Nanobody variants against a Vibrionaceae pyocin immunity protein

The nanobody covers a face of the Vibrionaceae pyocin immunity protein built from strands and neighboring loops, where hydrophobic side chains lie beside polar and charged ones. All structures and binding changes here are computed from predicted interfaces rather than measured.

Target sequence: MNYLDFIGCTYQDLVKNPKFAALITGNVPSTMDGYTEEFYIRTFDNGLEFQFDANSSVLKLIVATNPNFFMGDLKNISSKELVHQMMGKPVESMLEKKVPVLGVVGAWDKYKSVNGHAIQVLYEVGSAKVKSVFYR

Starting nanobody: EVQLVESGGGLVQPGGSLTLSCAASGSNFDDYAMAWYRQAPGKKRELVAGISSRGNPIYMDSVKGRFTISRDNAKNSVYLQMNSLRAEDTAVYYCAAIRFDRTGTGYEYWGQGTLVTVSS

Numbering runs sequentially along each chain, without an antibody scheme. The binder's loops CDR1 and CDR2 meet the target's Asp33 to Glu37 stretch and Val101, while CDR3 reaches across the strands. Each candidate is built on and compared with the current lead, initially this starting design.

1. The form with Ala33→Met in CDR1 and Asp101→Phe in CDR3 is predicted to grip the target less tightly. Ala33 rests against target Val101 and Leu102, while Asp101 grazes target Tyr35 and Arg136. Added bulk may crowd these sites, but the variant cannot be placed reliably.

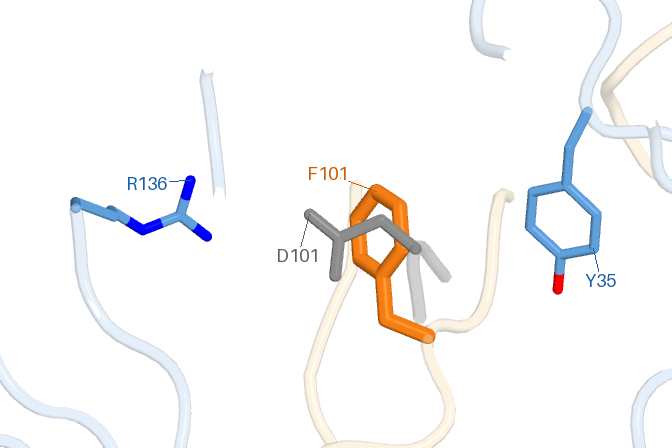
Asp101→Phe is overlaid on the earlier pose, with the old side chain gray, the new one orange, and target Tyr35 and Arg136 blue. Only one of the repeated predictions is pictured each time, with dashes for its possible hydrogen bonds; a bond that most other predictions lack is treated as absent in the text.

2. Given Asp30→Arg in CDR1 and Gly106→Val in CDR3, predicted binding rises. Position 30 has no lasting contact in either form. Val106 gains packing against target Met94, although binder Phe100 leaves target Val99. The new hydrophobic contact may help, but neither swap is tested alone. Both enter the current lead.

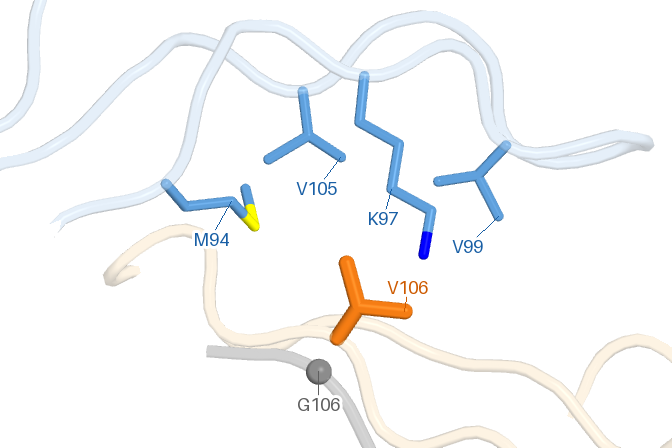
Gly106→Val is shown with target Met94, Lys97, Val99 and Val105.

3. For the CDR3 variant with Asp101→Ile and Thr103→Ala, computed binding strength shrinks sharply. In the current lead, Asp101 leans on target Tyr35, while Thr103 contacts target Phe134 and forms a backbone hydrogen bond with target Gln120. Alanine may sacrifice packing, though no dependable pose supports this.

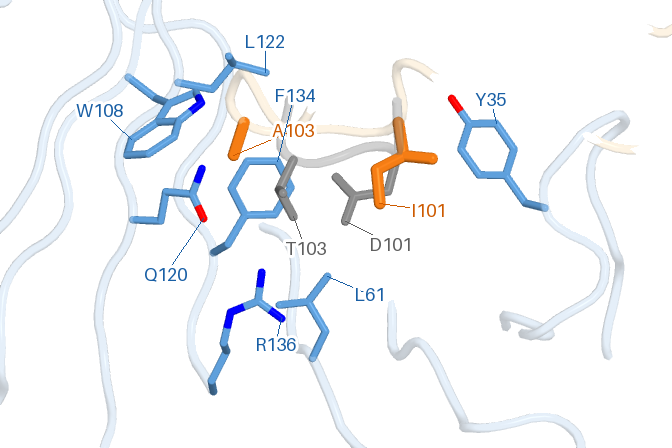
Thr103→Ala and Asp101→Ile are overlaid on the earlier pose near target Tyr35, Gln120 and Phe134.

4. The binder with Arg102→Pro in CDR3 is expected to bind far less avidly than the current lead. Arginine lies against target Met32 and Tyr35 and forms a salt bridge with target Glu49, despite the target's like-charged Arg42 nearby. Proline's short, uncharged ring plausibly forfeits these contacts and constrains the loop, but its placement is uncertain.

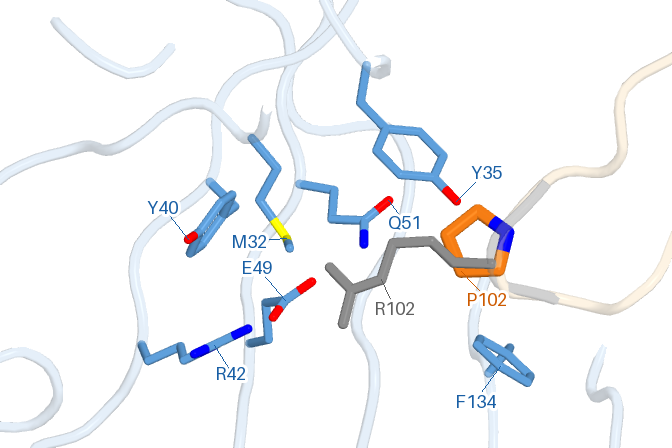
Arg102→Pro is shown among target Met32, Tyr35, Arg42 and Glu49.

5. Consider Ala35→Thr in CDR1 and Ser52→Thr in CDR2: modelled affinity is raised. Thr35 reaches target Val101, perhaps helped by its methyl group, while position 52 still only brushes that valine. Binder Ala33 loses target Val101, binder Val106 loses target Met94, and binder Asn28 loses a hydrogen bond to target Glu37, so the contacts explain the gain only partly. Both swaps are carried forward.

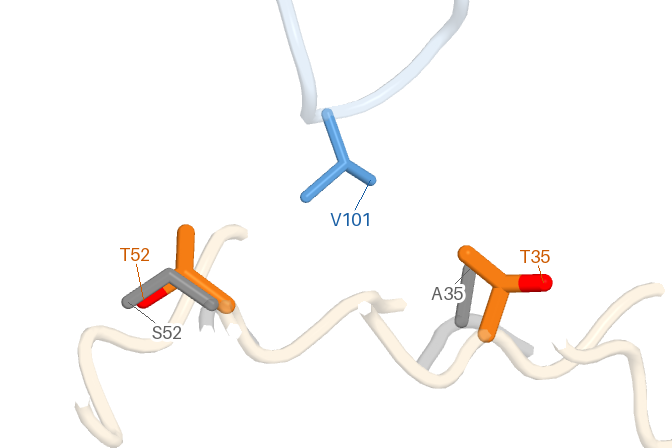
Ala35→Thr and Ser52→Thr appear beside target Val101.

6. After Thr103→Asn in CDR3, the binder shows a large predicted loss in affinity. Asparagine keeps the backbone bond to target Gln120 and the contact with target Phe134, and even adds hydrogen bonding to Gln120, but loses target Leu61. Threonine's methyl group probably suits this partly hydrophobic spot better than an amide does.

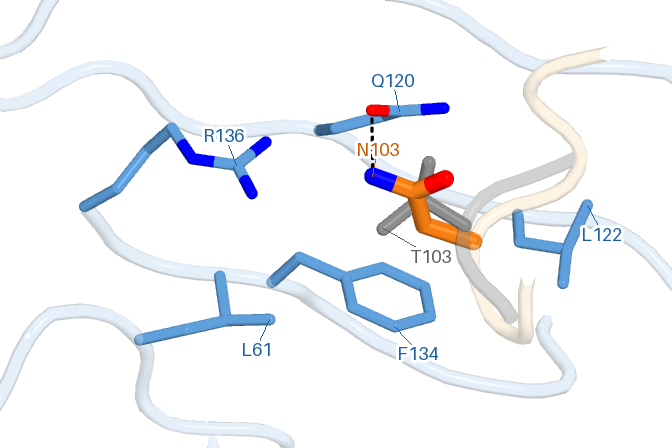
Thr103→Asn is shown with target Leu61, Gln120 and Phe134.

7. The form with Asn56→Thr in CDR2 and Arg102→Pro in CDR3 is modelled to grip less tightly. Neither residue at 56 steadily engages the target. Proline only skims target Leu122 and Phe134, abandoning arginine's contacts with target Met32, Tyr35, Tyr40 and Glu49, which makes it the likelier cause.

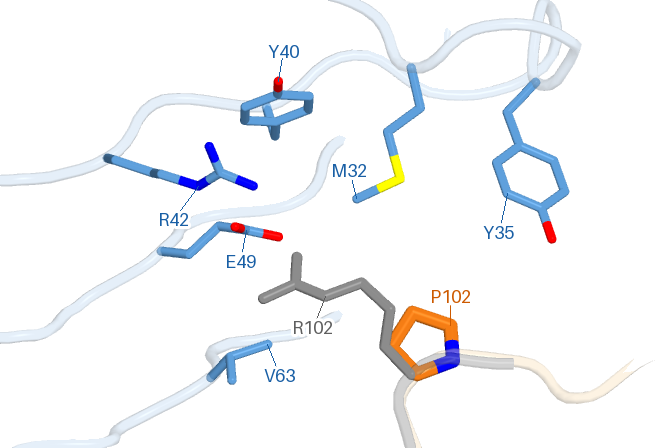
Arg102→Pro appears with target Met32, Tyr35, Tyr40 and Glu49.

8. Given Arg99→Ile in CDR3, computed binding drops. Arginine lightly touches target Tyr35 and Leu102, and isoleucine only the latter. Binder Val106 gains target Val99, but binder Asp31 loses its hold on target Gly34 and Thr36. The effect may be indirect, through a shift in how the loops sit.

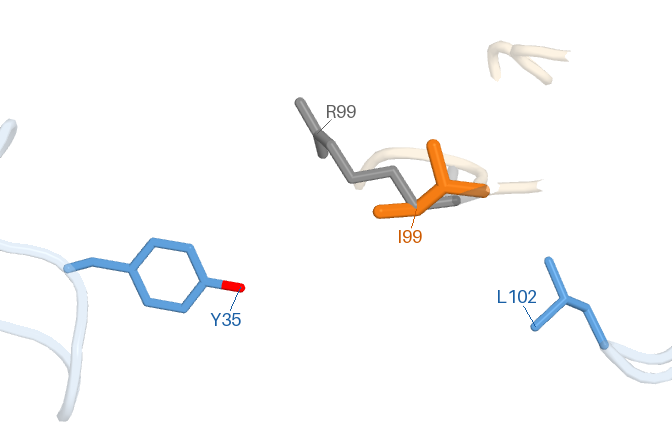
Arg99→Ile is shown near target Tyr35 and Leu102.

9. For Arg102→Pro alone, now on the updated lead, predicted binding strength shrinks. Arginine's packing and salt bridge give way to glancing contacts with target Gln51, Leu122 and Phe134, and binder Asp31 loses its bond to the backbone of target Thr36. Proline is thus unfavorable even without the swap at 56.

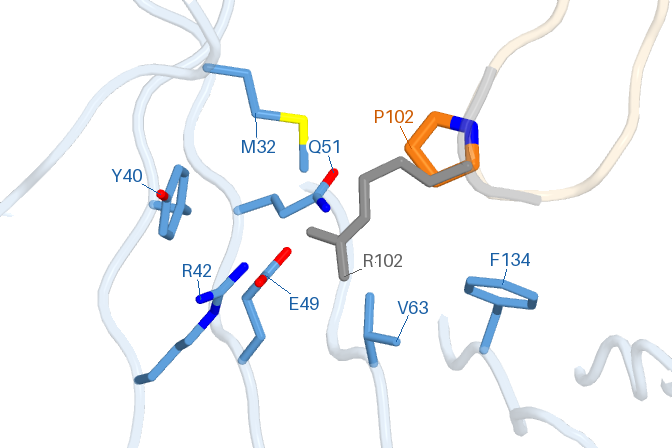
Arg102→Pro is drawn with target Tyr40, Glu49, Gln51 and Phe134.

10. The binder with Arg102→Trp is expected to bind less avidly than the current lead. Tryptophan settles against target Met32 and Gln51 but gives up target Tyr35, Tyr40 and Glu49. A broad, rigid ring apparently substitutes poorly for arginine's flexible, charged chain.

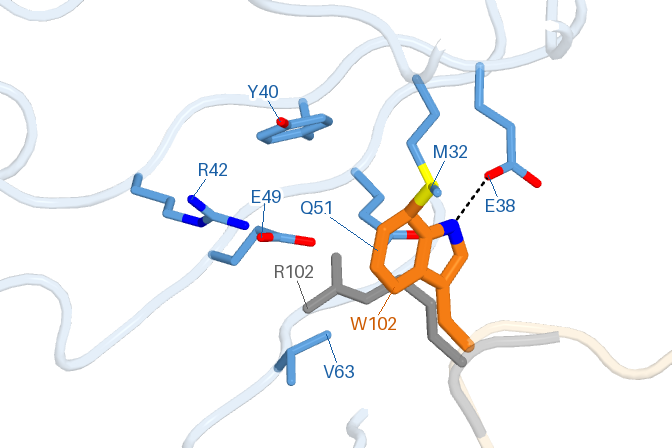
Arg102→Trp appears among target Met32, Tyr40, Glu49 and Gln51.

11. Consider Thr103→Arg and Gly104→Ile in CDR3: modelled affinity is greatly lowered. In the current lead, these positions form backbone hydrogen bonds with target Gln120 and Trp108, respectively. Such a close approach may leave little room for large side chains, although the variant has no trustworthy pose.

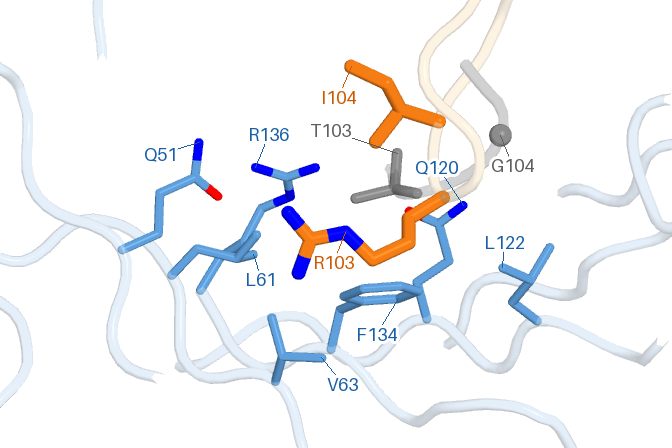
Thr103→Arg and Gly104→Ile are overlaid on the earlier pose near target Leu61, Gln120 and Phe134.

12. After Asn28→Ile and Asp31→Ile in CDR1, predicted affinity is about on a par with the current lead. Position 28 loosens its contact with target Glu37, and position 31 trades target Gly34 and hydrogen bonds to target Thr36 for packing against target Tyr35. Hydrophobic contact may offset the polar losses. Neither swap is kept.

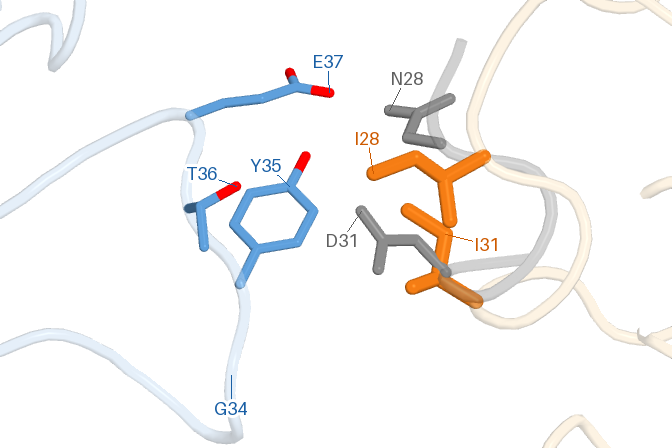
Asp31→Ile and Asn28→Ile are shown along target Gly34 to Glu37.

13. The form with Gly50→Asp and Thr52→Tyr in CDR2 is predicted to grip less tightly. Both positions go from grazing target Val101 to pressing against it, with Asp50 bonding to its backbone and Tyr52 also reaching target Leu102. Among other shifts, binder Thr35 and Ile98 lose those same hydrophobic partners. Crowding or partial burial of a charge may outweigh the gains.

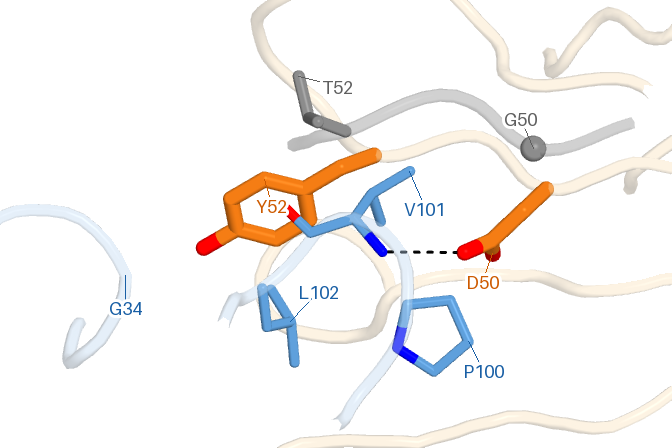
Thr52→Tyr and Gly50→Asp appear beside target Pro100, Val101 and Leu102.

14. Given Asp31→Phe in CDR1 and Arg99→Gly in CDR3, computed binding stays roughly level. Phe31 loses aspartate's hydrogen bonds and finds no steady partner, while Gly99 remains marginal beside target Leu102. Packing around target Val99 and Val101 changes hands, but no clear compensation emerges. The current lead stands.

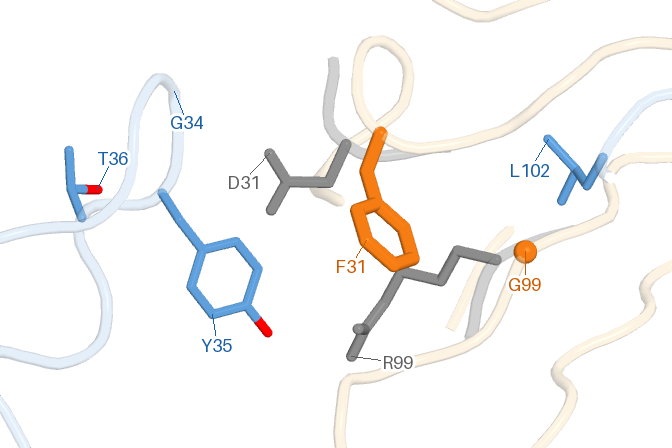
Asp31→Phe and Arg99→Gly are shown with target Tyr35, Thr36 and Leu102.

15. For the Phe100→Val variant in CDR3, predicted binding strength grows. Valine keeps phenylalanine's contacts with target Leu102 and Val105 and adds target Val99, suggesting that a compact, branched side chain fits this hydrophobic patch better. Binder Arg30 gains target Thr36, while binder Thr35 loses target Val101. This becomes the current lead.

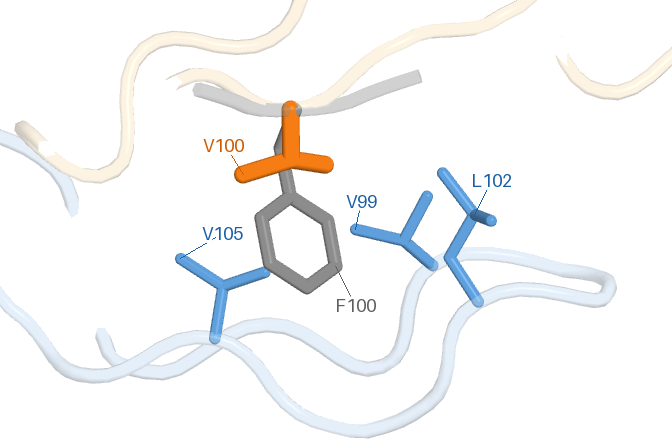
Phe100→Val is drawn with target Val99, Leu102 and Val105.

16. The binder with Gly50→Asn in CDR2 and Arg99→His in CDR3 is expected to bind less avidly. Previously marginal, these positions now rest against target Val101 and Tyr35, respectively. However, binder Ala33 and Val100 lose target Leu102, so the additions may disturb better packing.

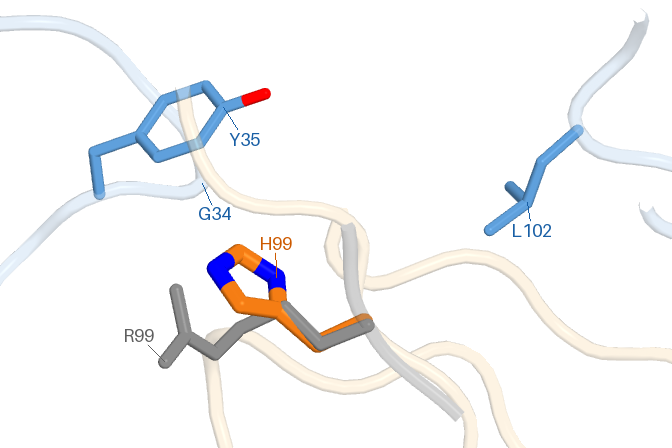
Arg99→His appears near target Gly34, Tyr35 and Leu102.

17. Consider Asp31→Leu in CDR1 and Arg102→Ile in CDR3: modelled affinity is essentially unchanged. Leu31 retains target Gly34 and Tyr35 but loses target Thr36. Ile102 exchanges arginine's contacts, including the salt bridge, for target Phe134. Nonpolar packing may compensate, so the bridge appears dispensable in this pairing. Neither swap is kept.

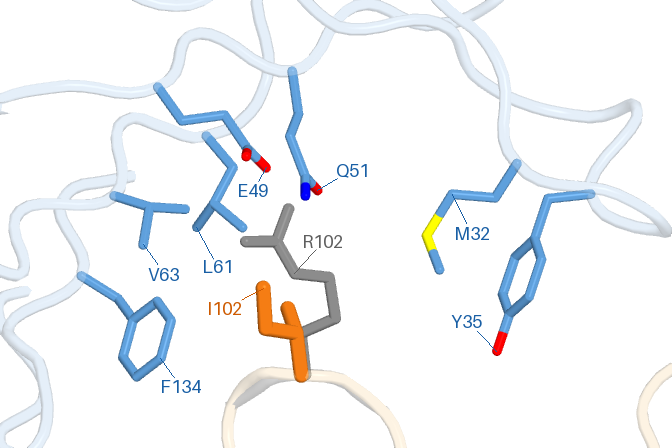
Arg102→Ile is shown among target Met32, Glu49, Gln51 and Phe134.

18. After Asp31→His in CDR1 and Ile51→Phe in CDR2, the binder shows a predicted loss in affinity. His31 keeps only target Tyr35, and position 51 still just grazes target Val101. Binder Thr35 and Leu47 gain that valine, but binder Arg30 and Arg102 lose target Thr36 and Tyr35, respectively. Since other candidates tolerate replacing Asp31, the cause is unclear.

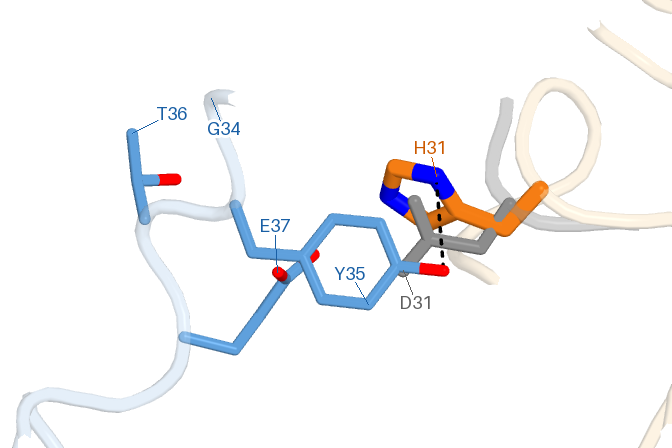
Asp31→His is drawn along target Gly34 to Glu37.

Candidate 15 is the best overall, carrying Asp30→Arg, Ala35→Thr, Ser52→Thr, Phe100→Val and Gly106→Val. It is predicted to bind far better than the start, with moderate confidence in its modelled interface.

Final nanobody: EVQLVESGGGLVQPGGSLTLSCAASGSNFRDYAMTWYRQAPGKKRELVAGITSRGNPIYMDSVKGRFTISRDNAKNSVYLQMNSLRAEDTAVYYCAAIRVDRTGTVYEYWGQGTLVTVSS

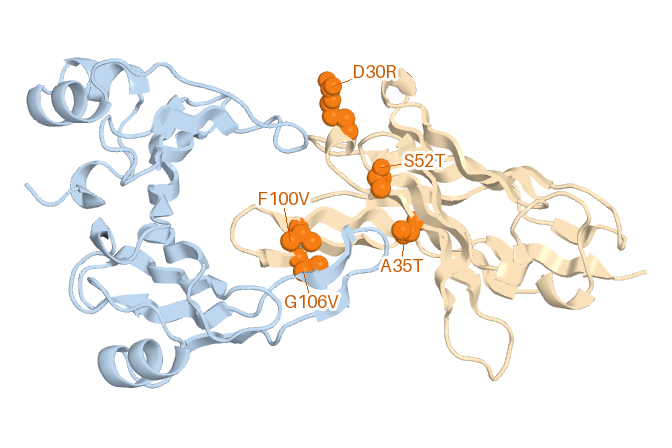
The final complex shows the target in pale blue and the binder in pale orange, with side chains that differ from the start as orange spheres.

The predictions favor compact hydrophobic packing on the target's Val99, Val101, Leu102 and Val105, supplied by binder Ala33, Ile58, Ile98 and Val100. Only Val100's benefit is isolated, as the other retained swaps arrive in pairs. Across the strands, they favor binder Thr103 against target Leu61 and Phe134, followed by the small Gly104. At binder 102, arginine combines packing with a salt bridge to target Glu49, although isoleucine is tolerated alongside binder Leu31. Binder Arg54 pairs with target Asp33, and binder Asp31 bonds to target Thr36 but can give way to hydrophobic residues in some combinations.

In the binder, the predictions argue against proline or tryptophan at 102, asparagine at 103 and isoleucine at 99. Paired swaps also suggest, less firmly, avoiding extra bulk at 33, 50 and 104 and hydrophobic replacements for Asp101.